Student: The target is a DNA polymerase beta domain-containing protein from Burkholderiales, possibly just one domain of it: MAVPRFILDRRDDIAALCRQHRARRLELFGSATRPDFSPETSDLDFVVDLPEDQPPGGYADAFFGLKQGLERLFDRPVDLLTDASLVNPYLRQRINAERVAVYGA

The starting design is a 63-residue minibinder: PLSDKEIKRLIDKFLKKYRLKVSSREKEVLFGMFMPIMKFRGEEPTEESVEAFVMDVVKAVRR

Co-folded model of the target and the binder:
């Protein structure tokens, strides 16, 4: 699985966002990992690992702050998931087969 | 104890109360965020804890 160049060109900005929001790991999945990805029009899909040891409201602040930051960075909608939100085993299996680290590798 | 279905219904109830529109996928993310937080705290979900969580989400989105 390959990370597209337009993601790699923003690697330092992605890392700064992840550090700002205490993300331990950020992974790309979905169409952006495939050759048919359209950089101009396709949405982006990520899985994030965030620590649960947060003050009240801190987890939500980190999650939505990171999502909104990625949407601003790439000027498009971003679907942001956590592993805990992947309760469907078939969806989880598909995502696990294609997920590629972009931060925290 | 509240079932997963009841917790999701309460999340929907409070999203509507505080007028925050989210996609179906985002609702699943909110449920997947809420349950680990409760487990980490060693707390059983209640209607009040679901409301407090949704208020935290609304604040985070509207910052």
């Amino acid at each position: 699985m390959a990370v597209p160049r337009f993601i790699l060109d923003r690697r330092d900005d992605i890392a700064a966002l992840c550090r700002q929001h205490r993300a331990r790991r950020l992974e790309l999945f979905g169409s952006a990992t495939r050759p048919d990805f359209s950089p101009e029009t396709s949405d982006l899909d990520f899985v994030v690992d965030l620590p649960e040891d947060q003050p009240p409201g801190g987890y939500a602040d980190a999650f939505f702050g990171l999502k909104q930051g990625l949407e601003r960075l790439f000027d498009r909608p971003v679907d942001l998931l956590t592993d805990a939100s992947l309760v469907n085993p078939y969806l989880r299996q598909r995502i696990n087969a294609e997920r590629v680290a972009v931060y925290g590798a | 104890p509240l079932s997963d279905k009841e917790i999701k219904r309460l999340i929907d109830k409070f999203l509507k109360k505080y007028r925050l529109k989210v996609s179906s996928r985002e609702k699943e993310v909110l449920f997947g965020m809420f349950m680990p937080i409760m487990k980490f705290r060693g707390e059983e979900p209640t209607e009040e804890s679901v409301e407090a969580f949704v208020m935290d989400v609304v604040k985070a989105v509207r910052r």

Where do they meet?

Tutor: The binder's second and third helices cover a hydrophobic patch formed by target Tyr59, Phe63, Phe64 and Leu81. Around it lie the target's charged Asp45, Glu52, Asp53, Asp61, Lys67 and Asp79. Every structure and binding effect we discuss is computed, not measured. Substitutions are in the binder, and each variant is built on and compared with the reference, the best design so far.

Student: Binder Met33 rests against target Tyr59, Ala60 and Phe63, and binder Asp56 against target Gly57. What is the net effect of M33R+D56A?

Tutor: A large loss in predicted binding. No reliable bound arrangement emerges. Putting a charge among aromatic rings may be costly, but the substitutions cannot be judged separately.

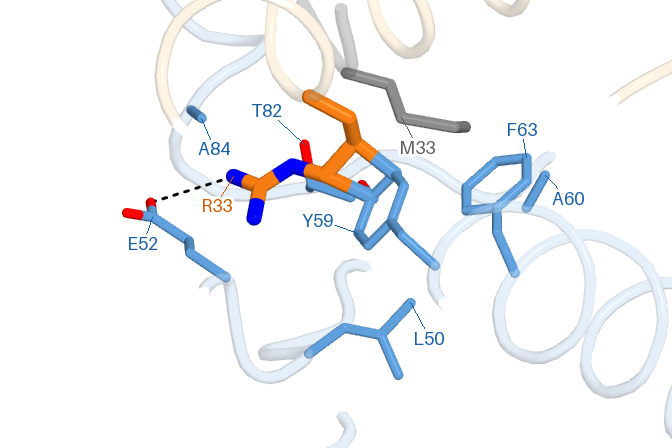
M33R near target Tyr59, Ala60 and Phe63, with the old side chain gray, the new one orange and target residues blue. Only one of the repeated predictions is pictured each time, with dashes for its possible hydrogen bonds; the text counts only contacts that most of the models share.

Student: Does M33I, at that same aromatic patch, hurt binding?

Tutor: No, predicted binding is essentially unchanged, and the reference stays. Isoleucine keeps target Tyr59 and Phe63 while losing target Ala60, which suggests that a hydrophobic side chain of similar size can do the job.

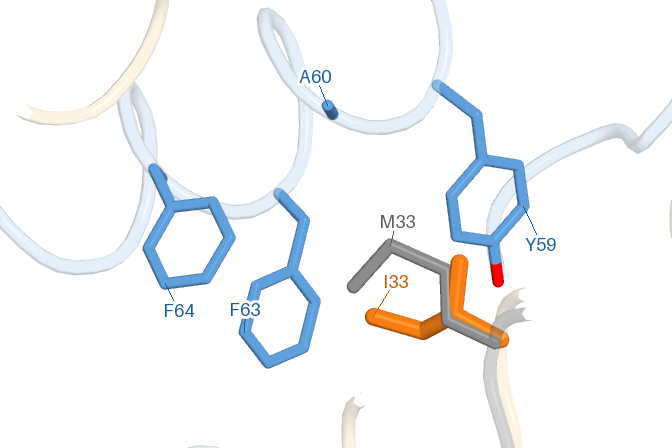
M33I beside target Tyr59, Ala60, Phe63 and Phe64.

Student: Binder Arg25 forms salt bridges with target Asp45 and Asp79 and lies against Leu81. Binder Phe40 contacts target Glu52 and Asp53. Is R25P+F40K worse than the reference?

Tutor: Yes, it is predicted to bind worse. The proline only grazes target Leu81, and the lysine hardly reaches target Asp53. Binder Glu26 also ends up near the like-charged target Asp79. Lost packing, repulsion and proline's tendency to disturb helices could all contribute.

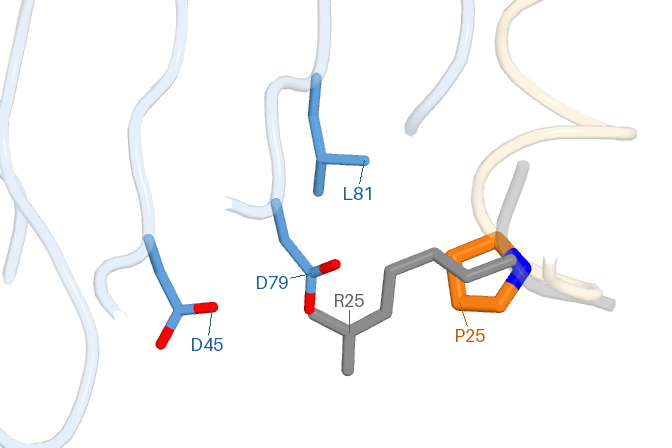
R25P with target Asp45, Asp79 and Leu81.

Student: Back to binder Met33, against target Tyr59, Ala60 and Phe63. How would you categorise M33T?

Tutor: As strongly affinity-reducing in the prediction, with no dependable placement of the binder. Threonine is beta-branched like isoleucine but smaller and polar, so it probably covers the rings poorly.

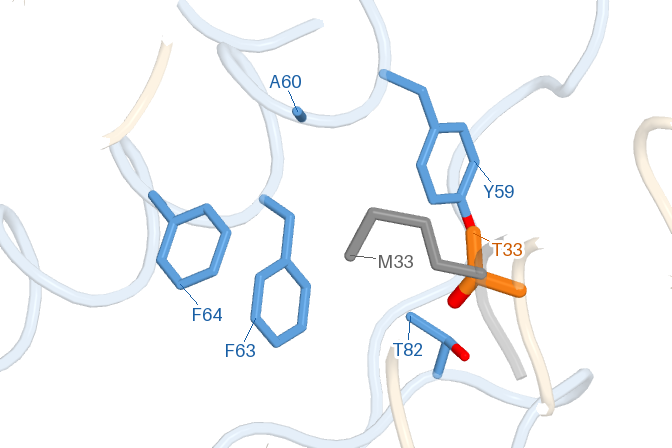
M33T facing target Tyr59, Ala60 and Phe63.

Student: With M33D replacing the same methionine, is binding increased, decreased or unchanged?

Tutor: Predicted binding is greatly decreased, and the complex is too uncertain to assign contacts. A carboxylate there would likely have to shed water with no positive partner to compensate.

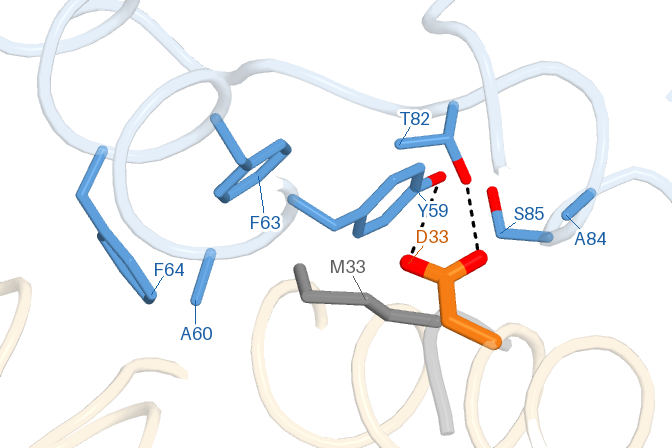
M33D among target Tyr59, Ala60, Phe63 and Phe64.

Student: Arg63, at the binder's end, only brushes target Asp61 and Gly65. What is the net effect of R63W?

Tutor: A large predicted loss, with no trustworthy binding geometry. Such light contacts don't explain it, though attraction between the arginine and target Asp61 may matter.

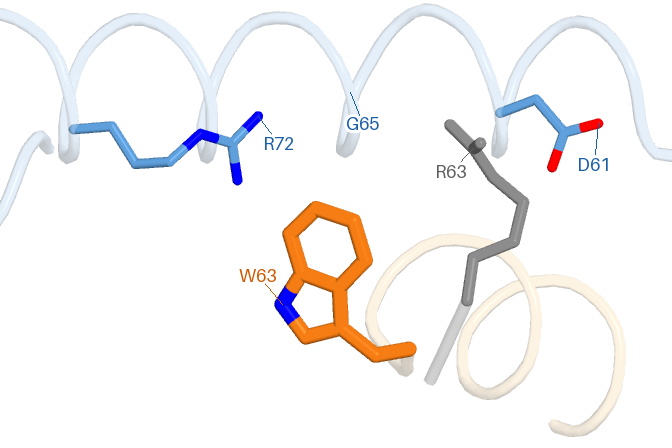
R63W near target Asp61, Gly65 and Arg72.

Student: Binder Ala60 nestles against the target's own Ala60, Asp61 and Phe64. Does A60M hurt?

Tutor: Yes, it hurts modelled binding. The methionine keeps only target Ala60, and the binder shifts: its Ile37, Phe40 and Asp56 leave target Tyr59, Asp53 and Gly57, respectively. Binder Ser23 gains a hydrogen bond to target Asp79, while binder Arg25 meets target Leu91 and nears the like-charged Arg94. There seems to be too little room for methionine.

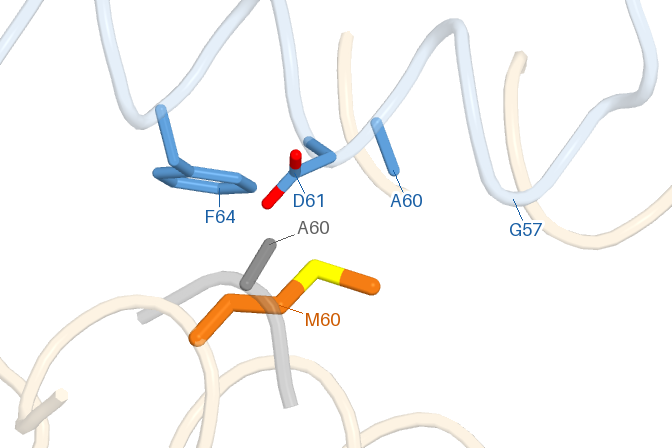
Binder A60M opposite target Gly57, Ala60, Asp61 and Phe64.

Student: R25H replaces the arginine that pairs with target Asp45 and Asp79. Is this variant worse than the reference?

Tutor: Yes, its computed binding is worse. Histidine still touches target Leu81 but makes neither salt bridge. Its short, polar, mostly uncharged side chain may offer little in their place.

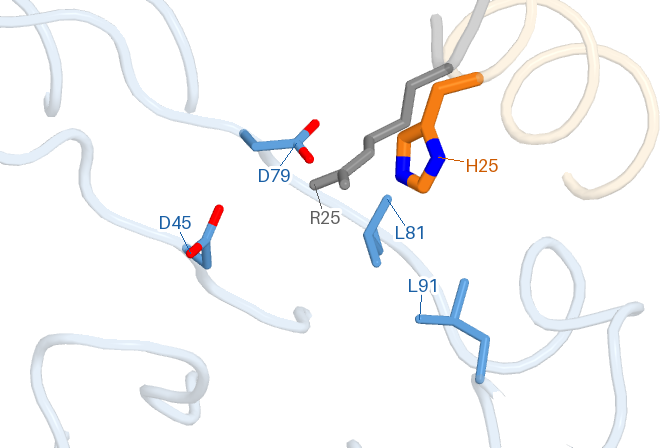
R25H alongside target Asp45, Asp79, Leu81 and Leu91.

Student: How would you categorise M33W, where the methionine meets target Tyr59, Ala60 and Phe63?

Tutor: It is predicted to be sharply affinity-reducing, and the binder finds no convincing position. Hydrophobicity alone appears insufficient, since the rigid indole is probably too bulky for a space that accepts methionine or isoleucine.

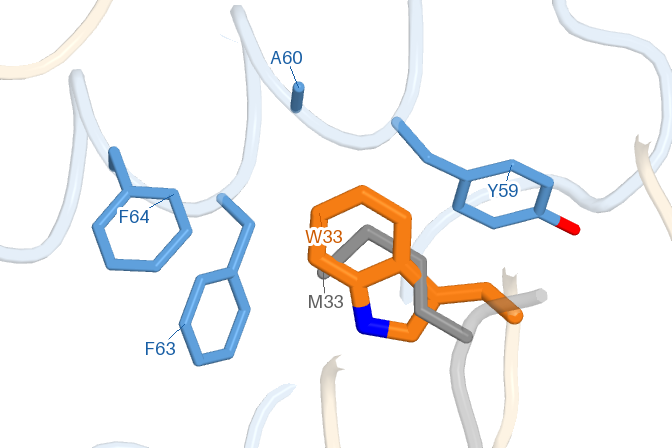
M33W next to target Tyr59, Ala60, Phe63 and Phe64.

Student: Binder Phe40 lies on target Glu52 and Asp53, and binder Asp56 on target Gly57. Does F40Q+D56V increase binding, decrease it or leave it unchanged?

Tutor: It decreases predicted binding. The glutamine merely skims target Pro56, and the valine target Gly57. Binder Ile37 and Ala60 lose target Tyr59 and Phe64, respectively. Binder Ser23 gains a hydrogen bond to target Asp79, while binder Glu26 leans on target Lys67 but approaches the like-charged Asp79. Looser aromatic packing may be the cause, and either substitution could be responsible.

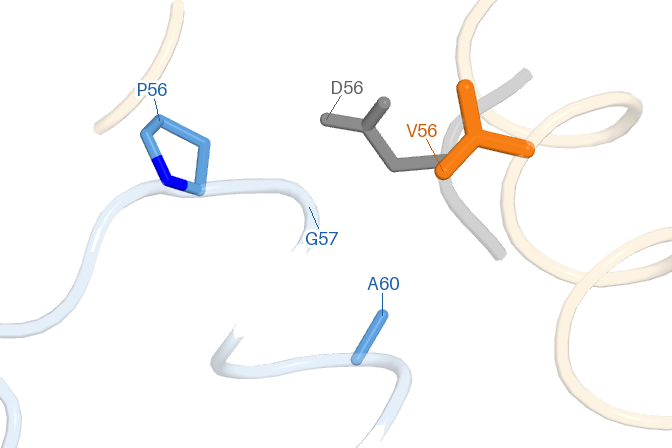
D56V with target Pro56, Gly57 and Ala60.

Student: R25L+F40N changes the arginine at target Asp45, Asp79 and Leu81, and the phenylalanine at target Glu52 and Asp53. What is the net effect?

Tutor: Essentially none on predicted binding, so the starting design remains the reference. The leucine contacts target Leu81, and the asparagine keeps target Glu52 and Asp53. The salt bridges are thus dispensable in this combination. Leucine may make up for them through hydrophobic packing better than histidine does, or asparagine may offset a loss.

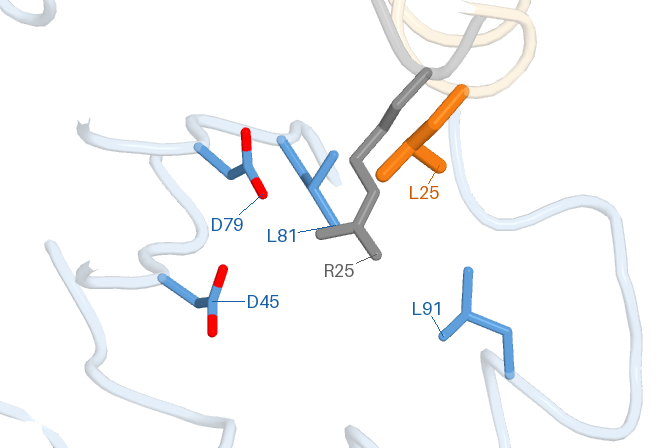
R25L beside target Asp45, Asp79, Leu81 and Leu91.

Student: Binder Glu26 forms a salt bridge with target Lys67, while binder Lys59 has no lasting target contact. Does E26L+K59A hurt?

Tutor: No, it helps predicted binding, and this variant becomes the reference. Binder Leu26 settles against target Phe64, although binder Arg25 comes near the like-charged target Arg94. Covering an aromatic ring plausibly repays the lost salt bridge, but K59A could contribute too, perhaps because alanine favors helices.

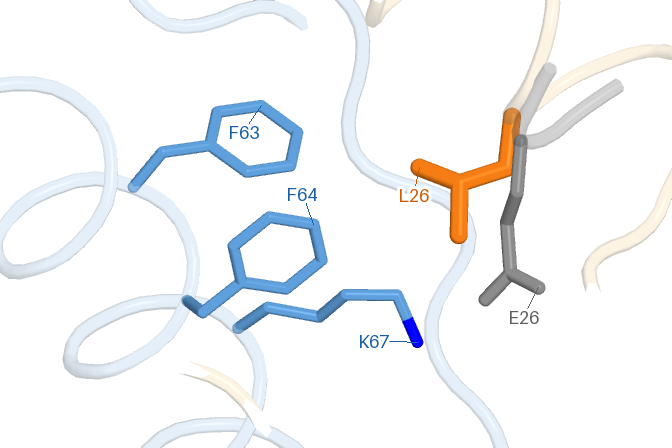
E26L near target Phe63, Phe64 and Lys67.

Student: Binder Pro36, in the second helix, makes only glancing contact with target Glu52 and Ala84. Is P36S worse than the new reference?

Tutor: No, it is predicted to bind better, and P36S joins E26L+K59A in the reference. Serine touches the same residues just as lightly, so contacts don't explain the gain. Restoring a backbone NH may let the helix take a more suitable shape.

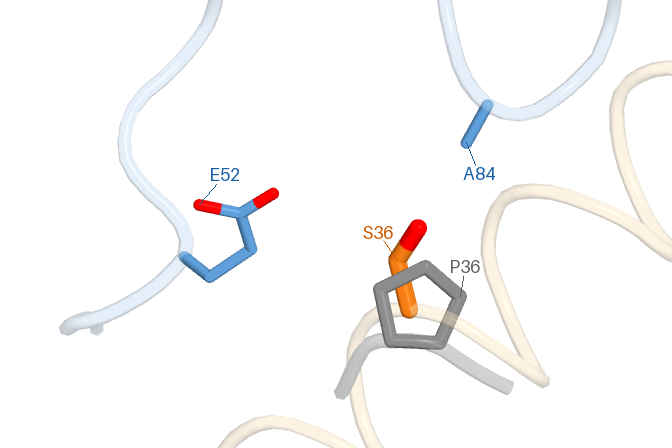
P36S with target Glu52 and Ala84.

Student: Binder Val29 sits against target Phe63, Leu81 and Ser85. Is V29M affinity-enhancing, affinity-reducing or neutral?

Tutor: Strongly affinity-reducing, as modelled. Methionine has the same partners, so the contacts leave the drop unexplained. Its longer chain may fit awkwardly where compact valine sits comfortably.

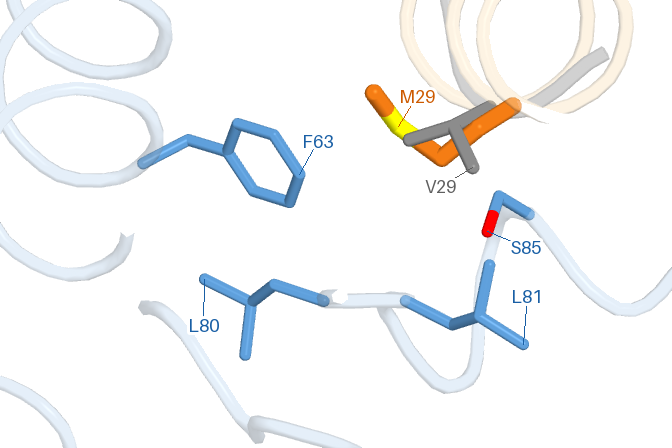
V29M among target Phe63, Leu80, Leu81 and Ser85.

Student: V29M+M33S changes that valine along with binder Met33, which now touches target Tyr59 and Phe63. How would you classify its effect?

Tutor: Predicted binding is greatly decreased, and no credible complex emerges. A small polar serine probably leaves the rings poorly covered, but V29M is already very damaging alone, so serine's share is unknown.

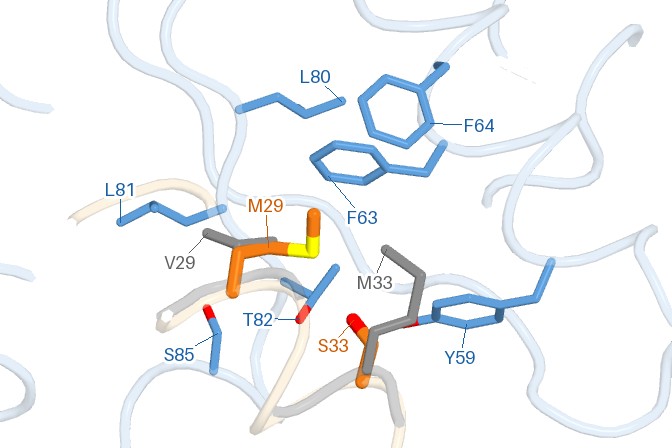
V29M+M33S facing target Tyr59, Phe63, Leu81 and Ser85.

Student: Binder Phe40 still rests on target Glu52 and Asp53. What is the net effect of F40Y?

Tutor: No appreciable change in computed binding, so the reference keeps phenylalanine. Tyrosine contacts the same residues, and its hydroxyl apparently adds little.

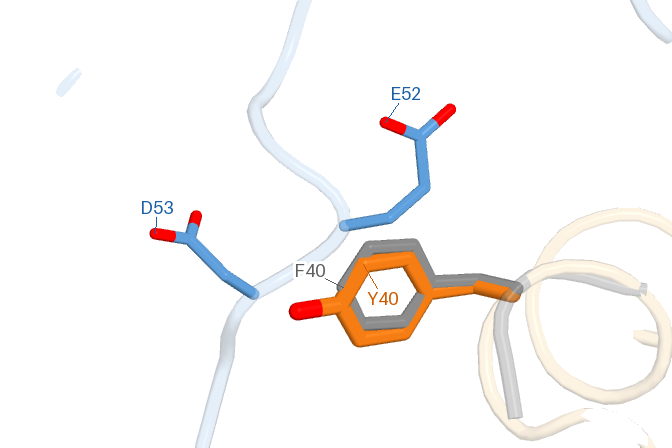
F40Y beside target Glu52 and Asp53.

Student: Which design is best overall?

Tutor: The one carrying E26L+P36S+K59A. It is predicted to bind far better than the start, with a confidently modelled interface: PLSDKEIKRLIDKFLKKYRLKVSSRLKEVLFGMFMSIMKFRGEEPTEESVEAFVMDVVAAVRR

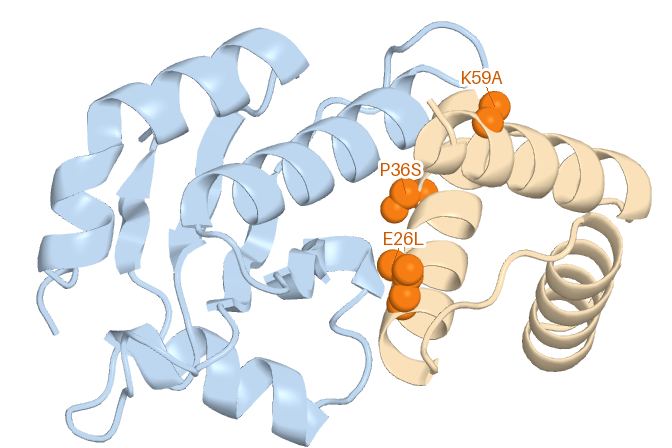
The final complex, with the target pale blue, the binder pale orange and the side chains from E26L+P36S+K59A as orange spheres.

Student: So what does this target want from a binder?

Tutor: The predictions favor well-fitted hydrophobic side chains over target Tyr59, Phe63, Phe64 and Leu81. Binder Leu26, Val29, Leu30, Met33 and Ile37 supply them from the second helix, and Val57, Ala60 and Val61 from the third. Size appears critical: keep binder position 29 compact and 60 small, avoiding methionine at both. Give 33 methionine or isoleucine, and avoid polar, charged or very bulky residues there.

At the edges, the predictions favor keeping binder Arg63, which pairs with target Asp61 in the final model, over tryptophan. Binder Arg25 suits target Asp79 and Leu81 better than histidine, though leucine is tolerated together with binder Asn40. Phenylalanine and tyrosine serve about equally at binder position 40. Serine is preferred to proline at binder position 36, and binder Leu26 and Ala59 are favored as a pair.